Antibody edits at a helix and strand of the protease Prp

The surface covered by this antibody Fv was a helix and a neighbouring strand of Prp, the ribosomal processing cysteine protease of Bacillota. It offered a small hydrophobic patch, charged side chains around it, and a stretch of backbone open to hydrogen bonding. All structures and binding outcomes described here were computed, and none was measured.

Target sequence: MIKVSVSYRGSSILHLSITGHAMSAKRGQDLVCASVSSIATGALNALDRMVSKACDLTLVKGEDALIEIKVLENGNHDVQIILQTVLAQLETIENQYSKYIHIAKQEV

Starting antibody: VH: EVQLVQSGAEVKKPGSSVKVSCKASGYDFILFYIHWVRQAPGQGLEWIGEIDPFYGETNYNQKFKDRATLTVDKSTSTAYMELSSLRSEDTAVYYCARMPSSRRFRINDYIWGQGTLVTVSS VL: DIQMTQSPSSVSASVGDRVTITCKASQGISNDLAWYQQKPGKSPKLLIYAANILQSGVPSRFSDSGSGTDFTLTISSLQPEDFATYFCQQYDSYPLTFGGGTKVEIK

Backbone model:
């Protein structure tokens, strides 16, 4: 199961992480894994190119796969637009494939 | 598997140019920057520059900006480094690499090409 | 440019020894430091990045300590495959710069 963790303060996302993404993908899960991979790696590249140094970005491949976005520059509007867009895309996948992906949200 | 495979060794005369190729495989070529680094015999490593294969944008070490040209061919997933006006002190092994940079983007699949020896002698 | 001063230039050690290598930046580089291992005729291999994160597949006997300007690579118990040259690299600012290297040799 792909697990998405989102930490908020008010309406602002401060942290987004994705785990379980590459862990033993089985036939039938490949569509969800590919979709999440595309959204997540696209998000990392968008943040890196469009709002350079506003976030700490991490991509770990392999058995303990992790995608992590930590906001450094609080109050950056462009960062929040990108992150809210990524979350909406992930929520769209979760709505159709809730057996394969779960999004947990917490106020901090 | 992520791989960077470079062109073979070259022997050049002073004043000429060299173009080294670096073919990427095992990942989406346009998503990650390619860096170029050289190592003269018995010496340390020297960063030449980087290229964004998506936009073609480059960032050069000031030392090389007038002589180095970094390019990519998206259709073949290949990066190129051209160094002009060669001198004997340009004799080195030239590497292409995915490596840590100031972009605050950490990955765990950093990898280097095997290196290309360029010898400049009269 | 940020200069990376690496010491010692060489170390003679035996299998099982604890080896330390230092790297000093000419200005603060936060945690934006990487360590590489290079064997003769081979390309550099990344060991550690972000000053304290082991690259996948790197043995736990490799570690880093320090921050800001002073960093130390430690090999807790030297193995035969660890005889190589080690480089540090800063990536806090451009141009990216490397230390001069430390050759670890058999005693």
């Amino acid at each position: 199961m792909i697990k998405v963790s989102v930490s908020y303060r008010g309406s602002s996302i401060l942290h987004l992480s994705i785990t379980g993404h590459a862990m033993s993908a089985k036939r039938g899960q490949d569509l969800v894994c590919a979709s999440v991979s595309s959204i997540a790696t696209g998000a990392l590249n968008a943040l890196d190119r469009m709002v350079s140094k506003a976030c700490d970005l991490t991509l770990v491949k392999g058995e303990d796969a992790l995608i992590e976005i930590k906001v450094l520059e609080n109050g950056n509007h462009d960062v929040q637009i990108i992150l809210q867009t990524v979350l909406a895309q992930l929520e769209t996948i979760e709505n159709q494939y809730s057996k394969y992906i779960h999004i947990a949200k917490q106020e901090v | 598997e992520v791989q960077l495979v470079q062109s073979g060794a070259e022997v050049k005369k002073p004043g000429s140019s060299v173009k080294v190729s670096c073919k990427a495989s095992g990942y989406d070529f346009i998503l990650f920057y390619i860096h170029w680094v050289r190592q003269a015999p018995g010496q340390g490593l020297e960063w030449i520059g980087e290229i964004d294969p998506f936009y073609g944008e480059t960032n050069y070490n000031q030392k090389f900006k007038d002589r180095a040209t970094l390019t990519v061919d998206k259709s073949t997933s290949t990066a190129y480094m051209e160094l002009s006006s060669l001198r004997s002190e340009d004799t080195a092994v030239y590497y292409c690499a995915r490596m840590p940079s100031s972009r605050r983007f950490r990955i765990n699949d950093y990898i280097w090409g095997q290196g290309t020896l360029v010898t400049v002698s009269s | 440019d940020i200069q990376m001063t690496q010491s010692p230039s060489s170390v003679s050690a035996s299998v099982g020894d604890r080896v330390t290598i230092t790297c000093k930046a000419s200005q603060g580089i936060s945690n934006d430091l990487a360590w590489y291992q290079q064997k003769p005729g081979k390309s550099p291999k990344l060991l550690i990045y972000a000053a304290n994160i082991l690259q996948s597949g790197v043995p736990s006997r490799f570690s880093d300590s320090g921050s800001g300007t002073d960093f130390t690579l430690t090999i807790s118990s030297l193995q035969p495959e660890d005889f190589a040259t080690y480089f540090c690299q800063q990536y806090d600012s451009y141009p990216l710069t490397f230390g001069g290297g430390t050759k670890v040799e058999i005693k």

Residues are numbered sequentially along each chain, not by an antibody scheme. In the starting model, the heavy chain's third binding loop, CDR-H3, ran along the target strand, with heavy R104, R106 and N108 pairing backbone to backbone with target L57 and L59. Heavy F105 rested against target L44, D48 and L57, while heavy R103, R104 and D109 formed salt bridges to target D48, D56 and K61, respectively. On the helix, target R49 was met by heavy I30, D52 and Y55. This antibody was the first working design, and each mutant was compared with the working design of the moment.

The first edit, R to K at heavy position 106 in CDR-H3, greatly reduced predicted binding. The arginine had made backbone hydrogen bonds with target L57 and L59, and the mutant could not be placed reliably on the target. Lysine keeps both the charge and the backbone groups, so those contacts did not explain the loss.

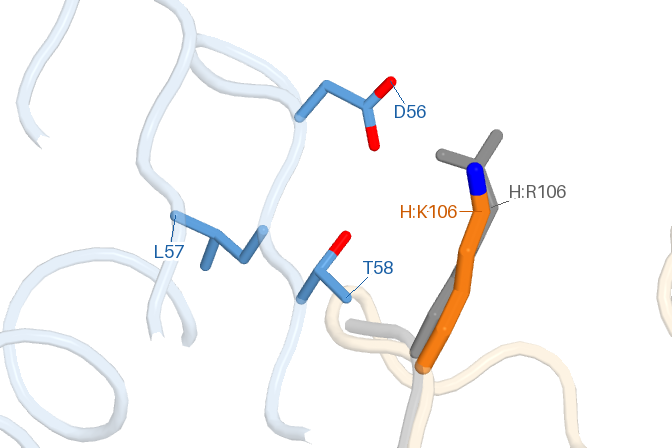
R to K at heavy position 106, with the old side chain in gray, the new one in orange and target D56, L57 and T58 in blue. The close-ups each come from a single predicted structure, whose polar contacts are dashed; the discussion ignores those that don't recur across predictions.

D to Q at heavy position 109 had a large negative predicted effect. This CDR-H3 aspartate had formed a salt bridge with target K61. Glutamine is longer and uncharged, so losing the charge pair was a plausible cause, although the mutant gave no dependable bound model to inspect.

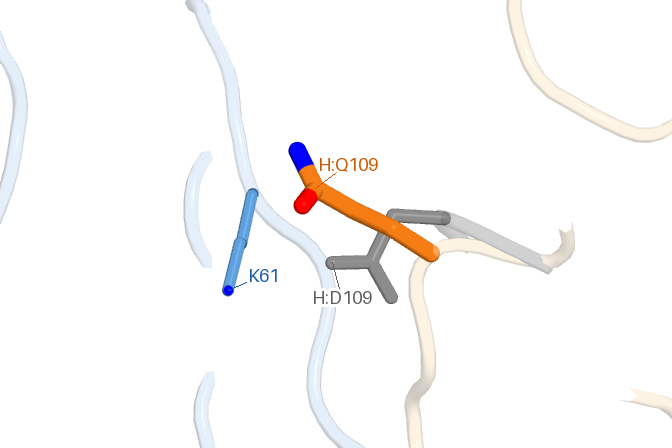
D to Q at heavy position 109, overlaid on the earlier design's pose beside target K61.

Y to L at heavy position 55, in CDR-H2, reduced predicted binding. The tyrosine had lain against target R49, whereas leucine made no consistent contact. An aromatic ring gives arginine a flat face to rest on, which a shorter, branched side chain probably could not replace. A close approach between the like charges of heavy R103 and target R49 also disappeared, evidently without compensating.

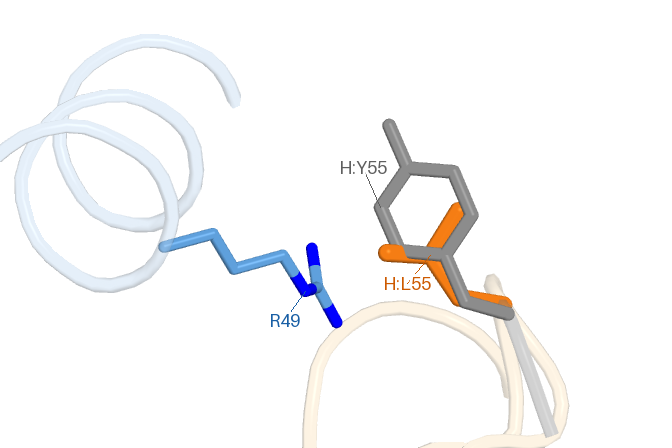
Y to L at heavy position 55, shown with target R49.

N to A at heavy position 108 was predicted to destabilize the complex severely. Besides its backbone pairing with target L59, the asparagine had touched target V60 and K61 and hydrogen bonded to the K61 backbone. The mutant's placement was uncertain, but alanine lacks the amide and the reach that probably secured this end of CDR-H3.

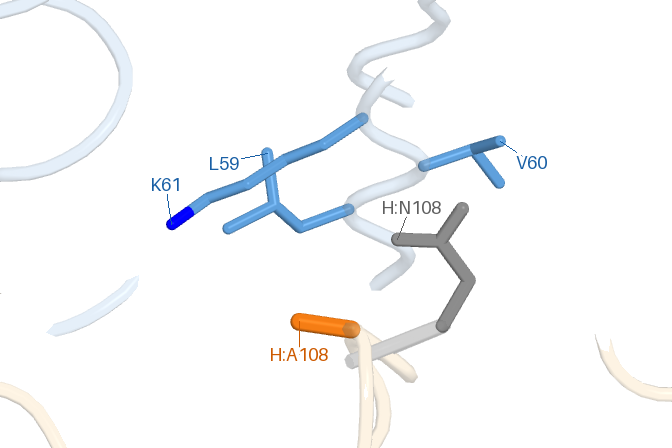
N to A at heavy position 108, overlaid on the earlier design's pose with target L59, V60 and K61.

With R to M at heavy position 104, predicted binding fell sharply. The arginine had leaned on target K53, D56 and L72, formed a salt bridge with D56 and paired with the backbone of target L57. No trustworthy complex emerged for methionine. It retains a long, flexible chain but has no charge, which suggested that packing alone was not enough here.

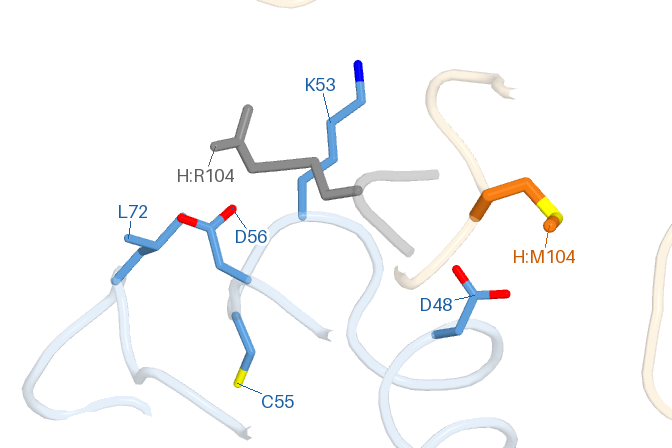
R to M at heavy position 104, overlaid on the earlier design's pose among target D48, K53, C55, D56 and L72.

The predicted effect of N to Y at heavy position 108 was strongly negative. No reliable arrangement replaced the asparagine's contacts with target L59, V60 and K61. Tyrosine can hydrogen bond, but its hydroxyl sits beyond a bulky ring, probably too far out to serve the same backbone partner.

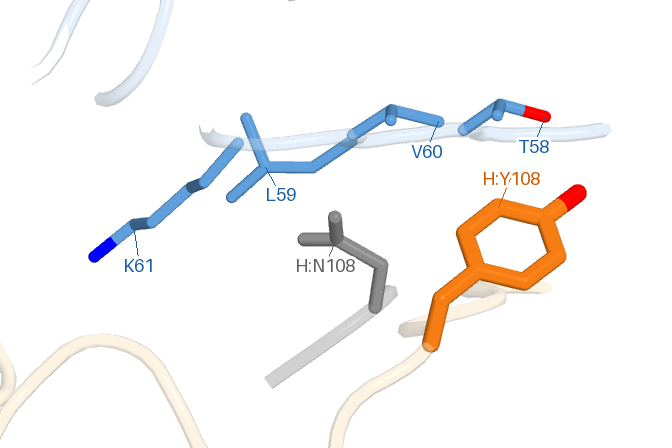
N to Y at heavy position 108, beside target T58, L59, V60 and K61.

N to P at heavy position 108 also greatly reduced predicted binding, and the bound position was left unresolved. Proline has no backbone NH and restricts the chain's shape, both likely drawbacks where asparagine had paired with the backbone of target L59.

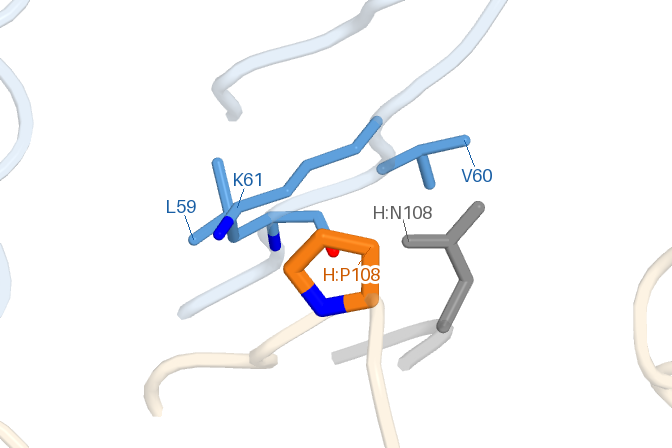
N to P at heavy position 108, overlaid on the earlier design's pose near target L59, V60 and K61.

Y to N at heavy position 55 was predicted to destabilize the complex. The mutant was not modelled firmly enough to assign contacts. Like leucine, the small polar asparagine removed the ring that had met target R49, again suggesting that the broad aromatic surface mattered.

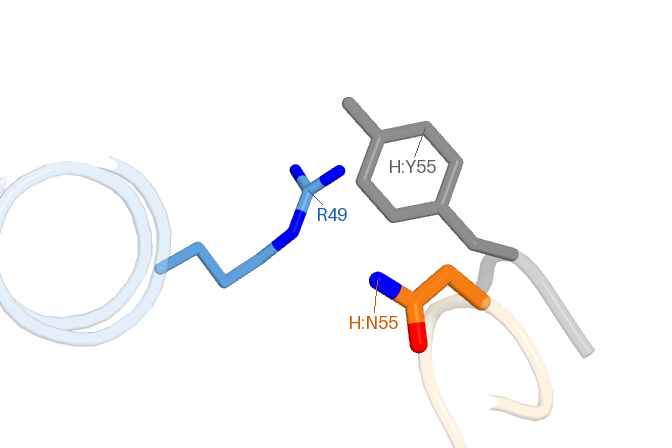
Y to N at heavy position 55, next to target R49.

N to G at heavy position 108 had a large negative predicted effect and gave no convincing bound arrangement. Glycine leaves no side chain to meet target V60 and K61, and may also have loosened the loop. The starting antibody remained the working design.

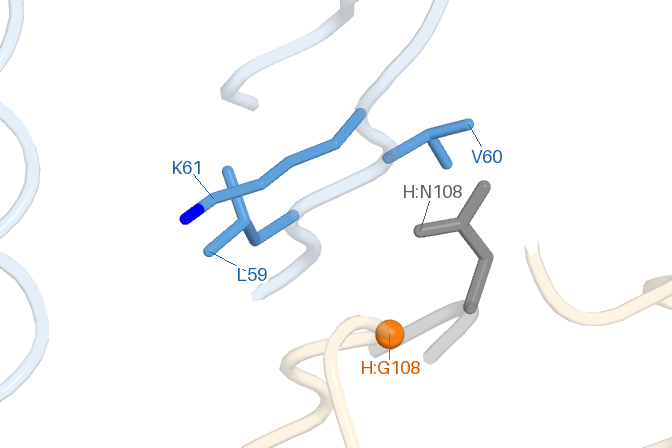
N to G at heavy position 108, with target L59, V60 and K61.

Y to N at light position 94, in CDR-L3, improved predicted binding. Neither residue made a persistent contact with the target, so direct contacts did not explain the gain. An indirect effect on the neighbouring heavy loops was possible but not established. The edit was carried forward into the working design.

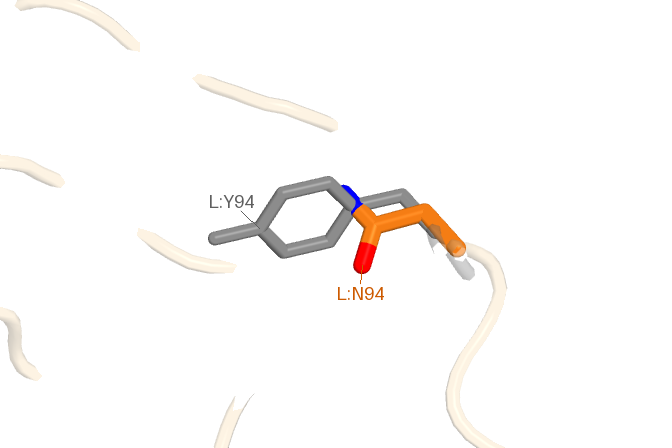
Y to N at light position 94, with no target residue close enough to be drawn.

R to K at heavy position 106, now made alongside light N94, again greatly reduced predicted binding. This time contacts could be read: lysine kept the backbone bonds to target L57 and L59 and added a salt bridge to target D56. Elsewhere, heavy F32 gained contact with target K61, heavy E57 a salt bridge to target R49, and heavy R104 a hydrogen bond to target N45. However, target R49 lost its hydrogen bonds to the backbone of heavy I30 and L31 and its packing with heavy F54, all present in the working design. That rearrangement may have cost more than the new contacts returned.

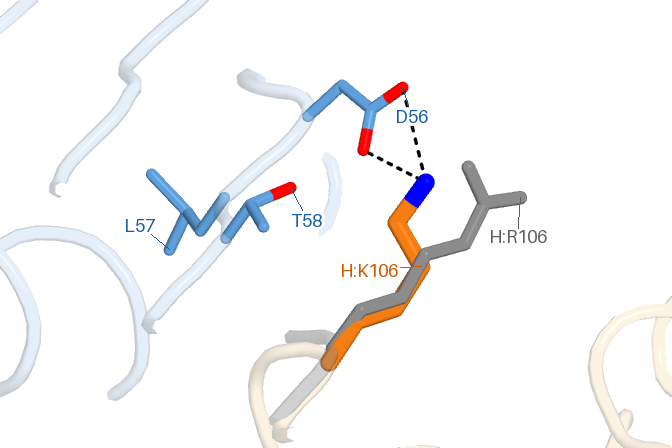
R to K at heavy position 106, beside target D56, L57 and T58.

N to K at heavy position 108 was predicted to be strongly destabilizing. The asparagine had still bonded to the backbone of target L59 and K61 and touched V60, while the mutant found no well-defined position. Lysine's length, and perhaps its positive charge near target K61, may have made it a poor substitute for a short amide.

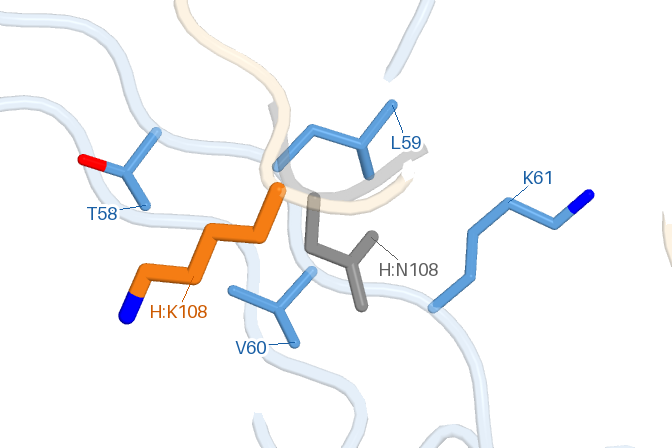
N to K at heavy position 108, shown with target T58, L59, V60 and K61.

For F to V at heavy position 105, the predicted effect was large and negative. The phenylalanine had spanned helix and strand, touching target L44, D48 and L57. Valine is also hydrophobic but was probably too short to cover that patch, though its own contacts could not be assigned with confidence.

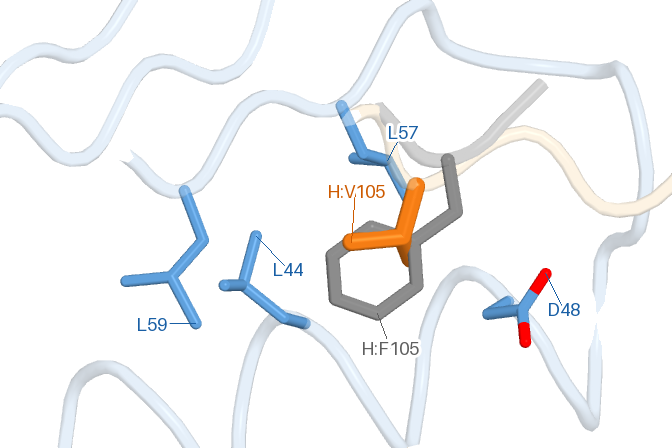
F to V at heavy position 105, among target L44, D48, L57 and L59.

N to W at heavy position 108 sharply reduced predicted binding and left the docking uncertain. The large indole presumably could not reproduce asparagine's fit along target L59 to K61. Since small replacements had also fared badly, bulk alone could not account for this position's behaviour, and the amide's geometry seemed the likelier requirement.

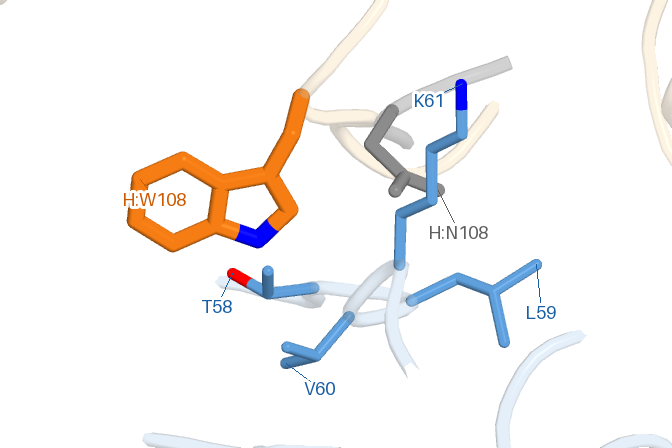
N to W at heavy position 108, near target T58, L59, V60 and K61.

Y to D at heavy position 55 had a negative predicted effect. Despite its complementary charge, aspartate formed no lasting contact with target R49, where the tyrosine had rested. The hydrogen bond from the heavy L31 backbone to R49 was lost too, as was the close approach of heavy R103 to that arginine. Charge was apparently no substitute for the ring.

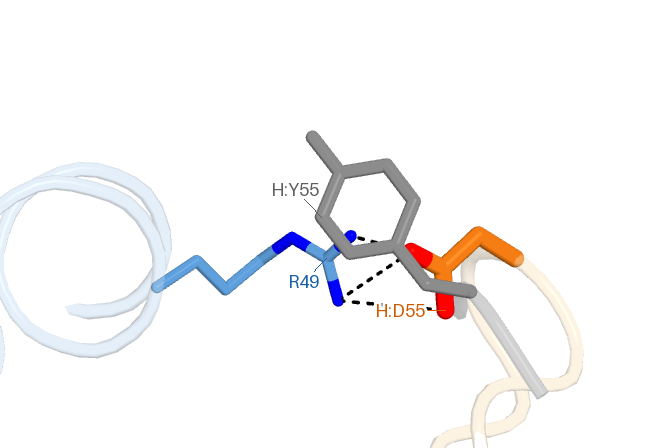
Y to D at heavy position 55, beside target R49.

F to L at heavy position 32, in CDR-H1, was predicted to stabilize the complex. Phenylalanine had packed against target L59, whereas leucine only grazed target R49. Meanwhile heavy R103 gained a hydrogen bond to the backbone of target D48. The smaller side chain may have let CDR-H3 settle differently against the helix, since its own contact hardly explained the gain. This edit joined the working design.

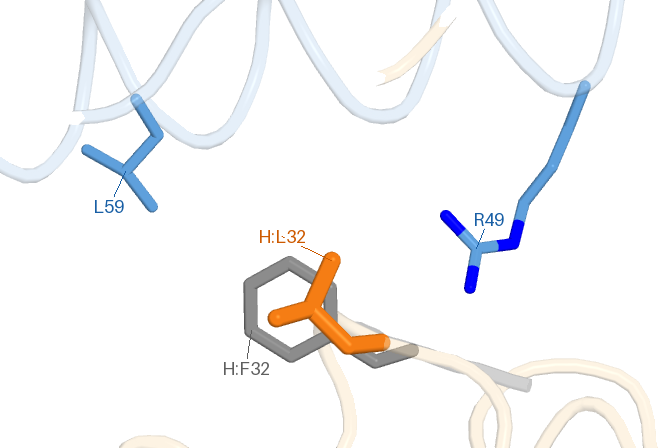
F to L at heavy position 32, with target R49 and L59.

The best design overall combined Y to N at light position 94 with F to L at heavy position 32. Its predicted binding was greatly improved over the start, and its interface was modelled with moderate confidence.

Final antibody: VH: EVQLVQSGAEVKKPGSSVKVSCKASGYDFILLYIHWVRQAPGQGLEWIGEIDPFYGETNYNQKFKDRATLTVDKSTSTAYMELSSLRSEDTAVYYCARMPSSRRFRINDYIWGQGTLVTVSS VL: DIQMTQSPSSVSASVGDRVTITCKASQGISNDLAWYQQKPGKSPKLLIYAANILQSGVPSRFSDSGSGTDFTLTISSLQPEDFATYFCQQYDSNPLTFGGGTKVEIK

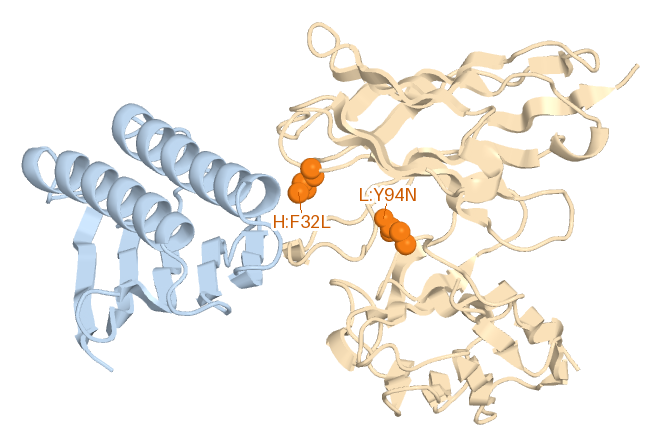
The whole final complex, with the target in pale blue, the antibody in pale orange and the side chains that differ from the start as orange spheres.

For this surface of Prp, the predictions favored a CDR-H3 paired with the backbone of target L57 and L59. They preferred arginine at heavy 104 for target D56, a large aromatic side chain at heavy 105 over target L44 and L57, arginine rather than lysine at heavy 106, and asparagine at heavy 108 against target V60 and the K61 backbone. Aspartate was preferred to glutamine at heavy 109, although its salt bridge was absent from the final model. On the helix, heavy R103 engaged target D48, while target R49 was held by the heavy L31 backbone, the charge of heavy D52 and the rings of heavy F54 and Y55. Of that group only heavy Y55 was edited, and tyrosine was favored over aliphatic, polar and acidic replacements.

The predictions argued against replacing heavy N108, removing the tested CDR-H3 charges or shrinking the rings at heavy 55 and 105. They favored leaving those contacts intact and using smaller side chains outside that core, leucine at heavy 32 and asparagine at light 94.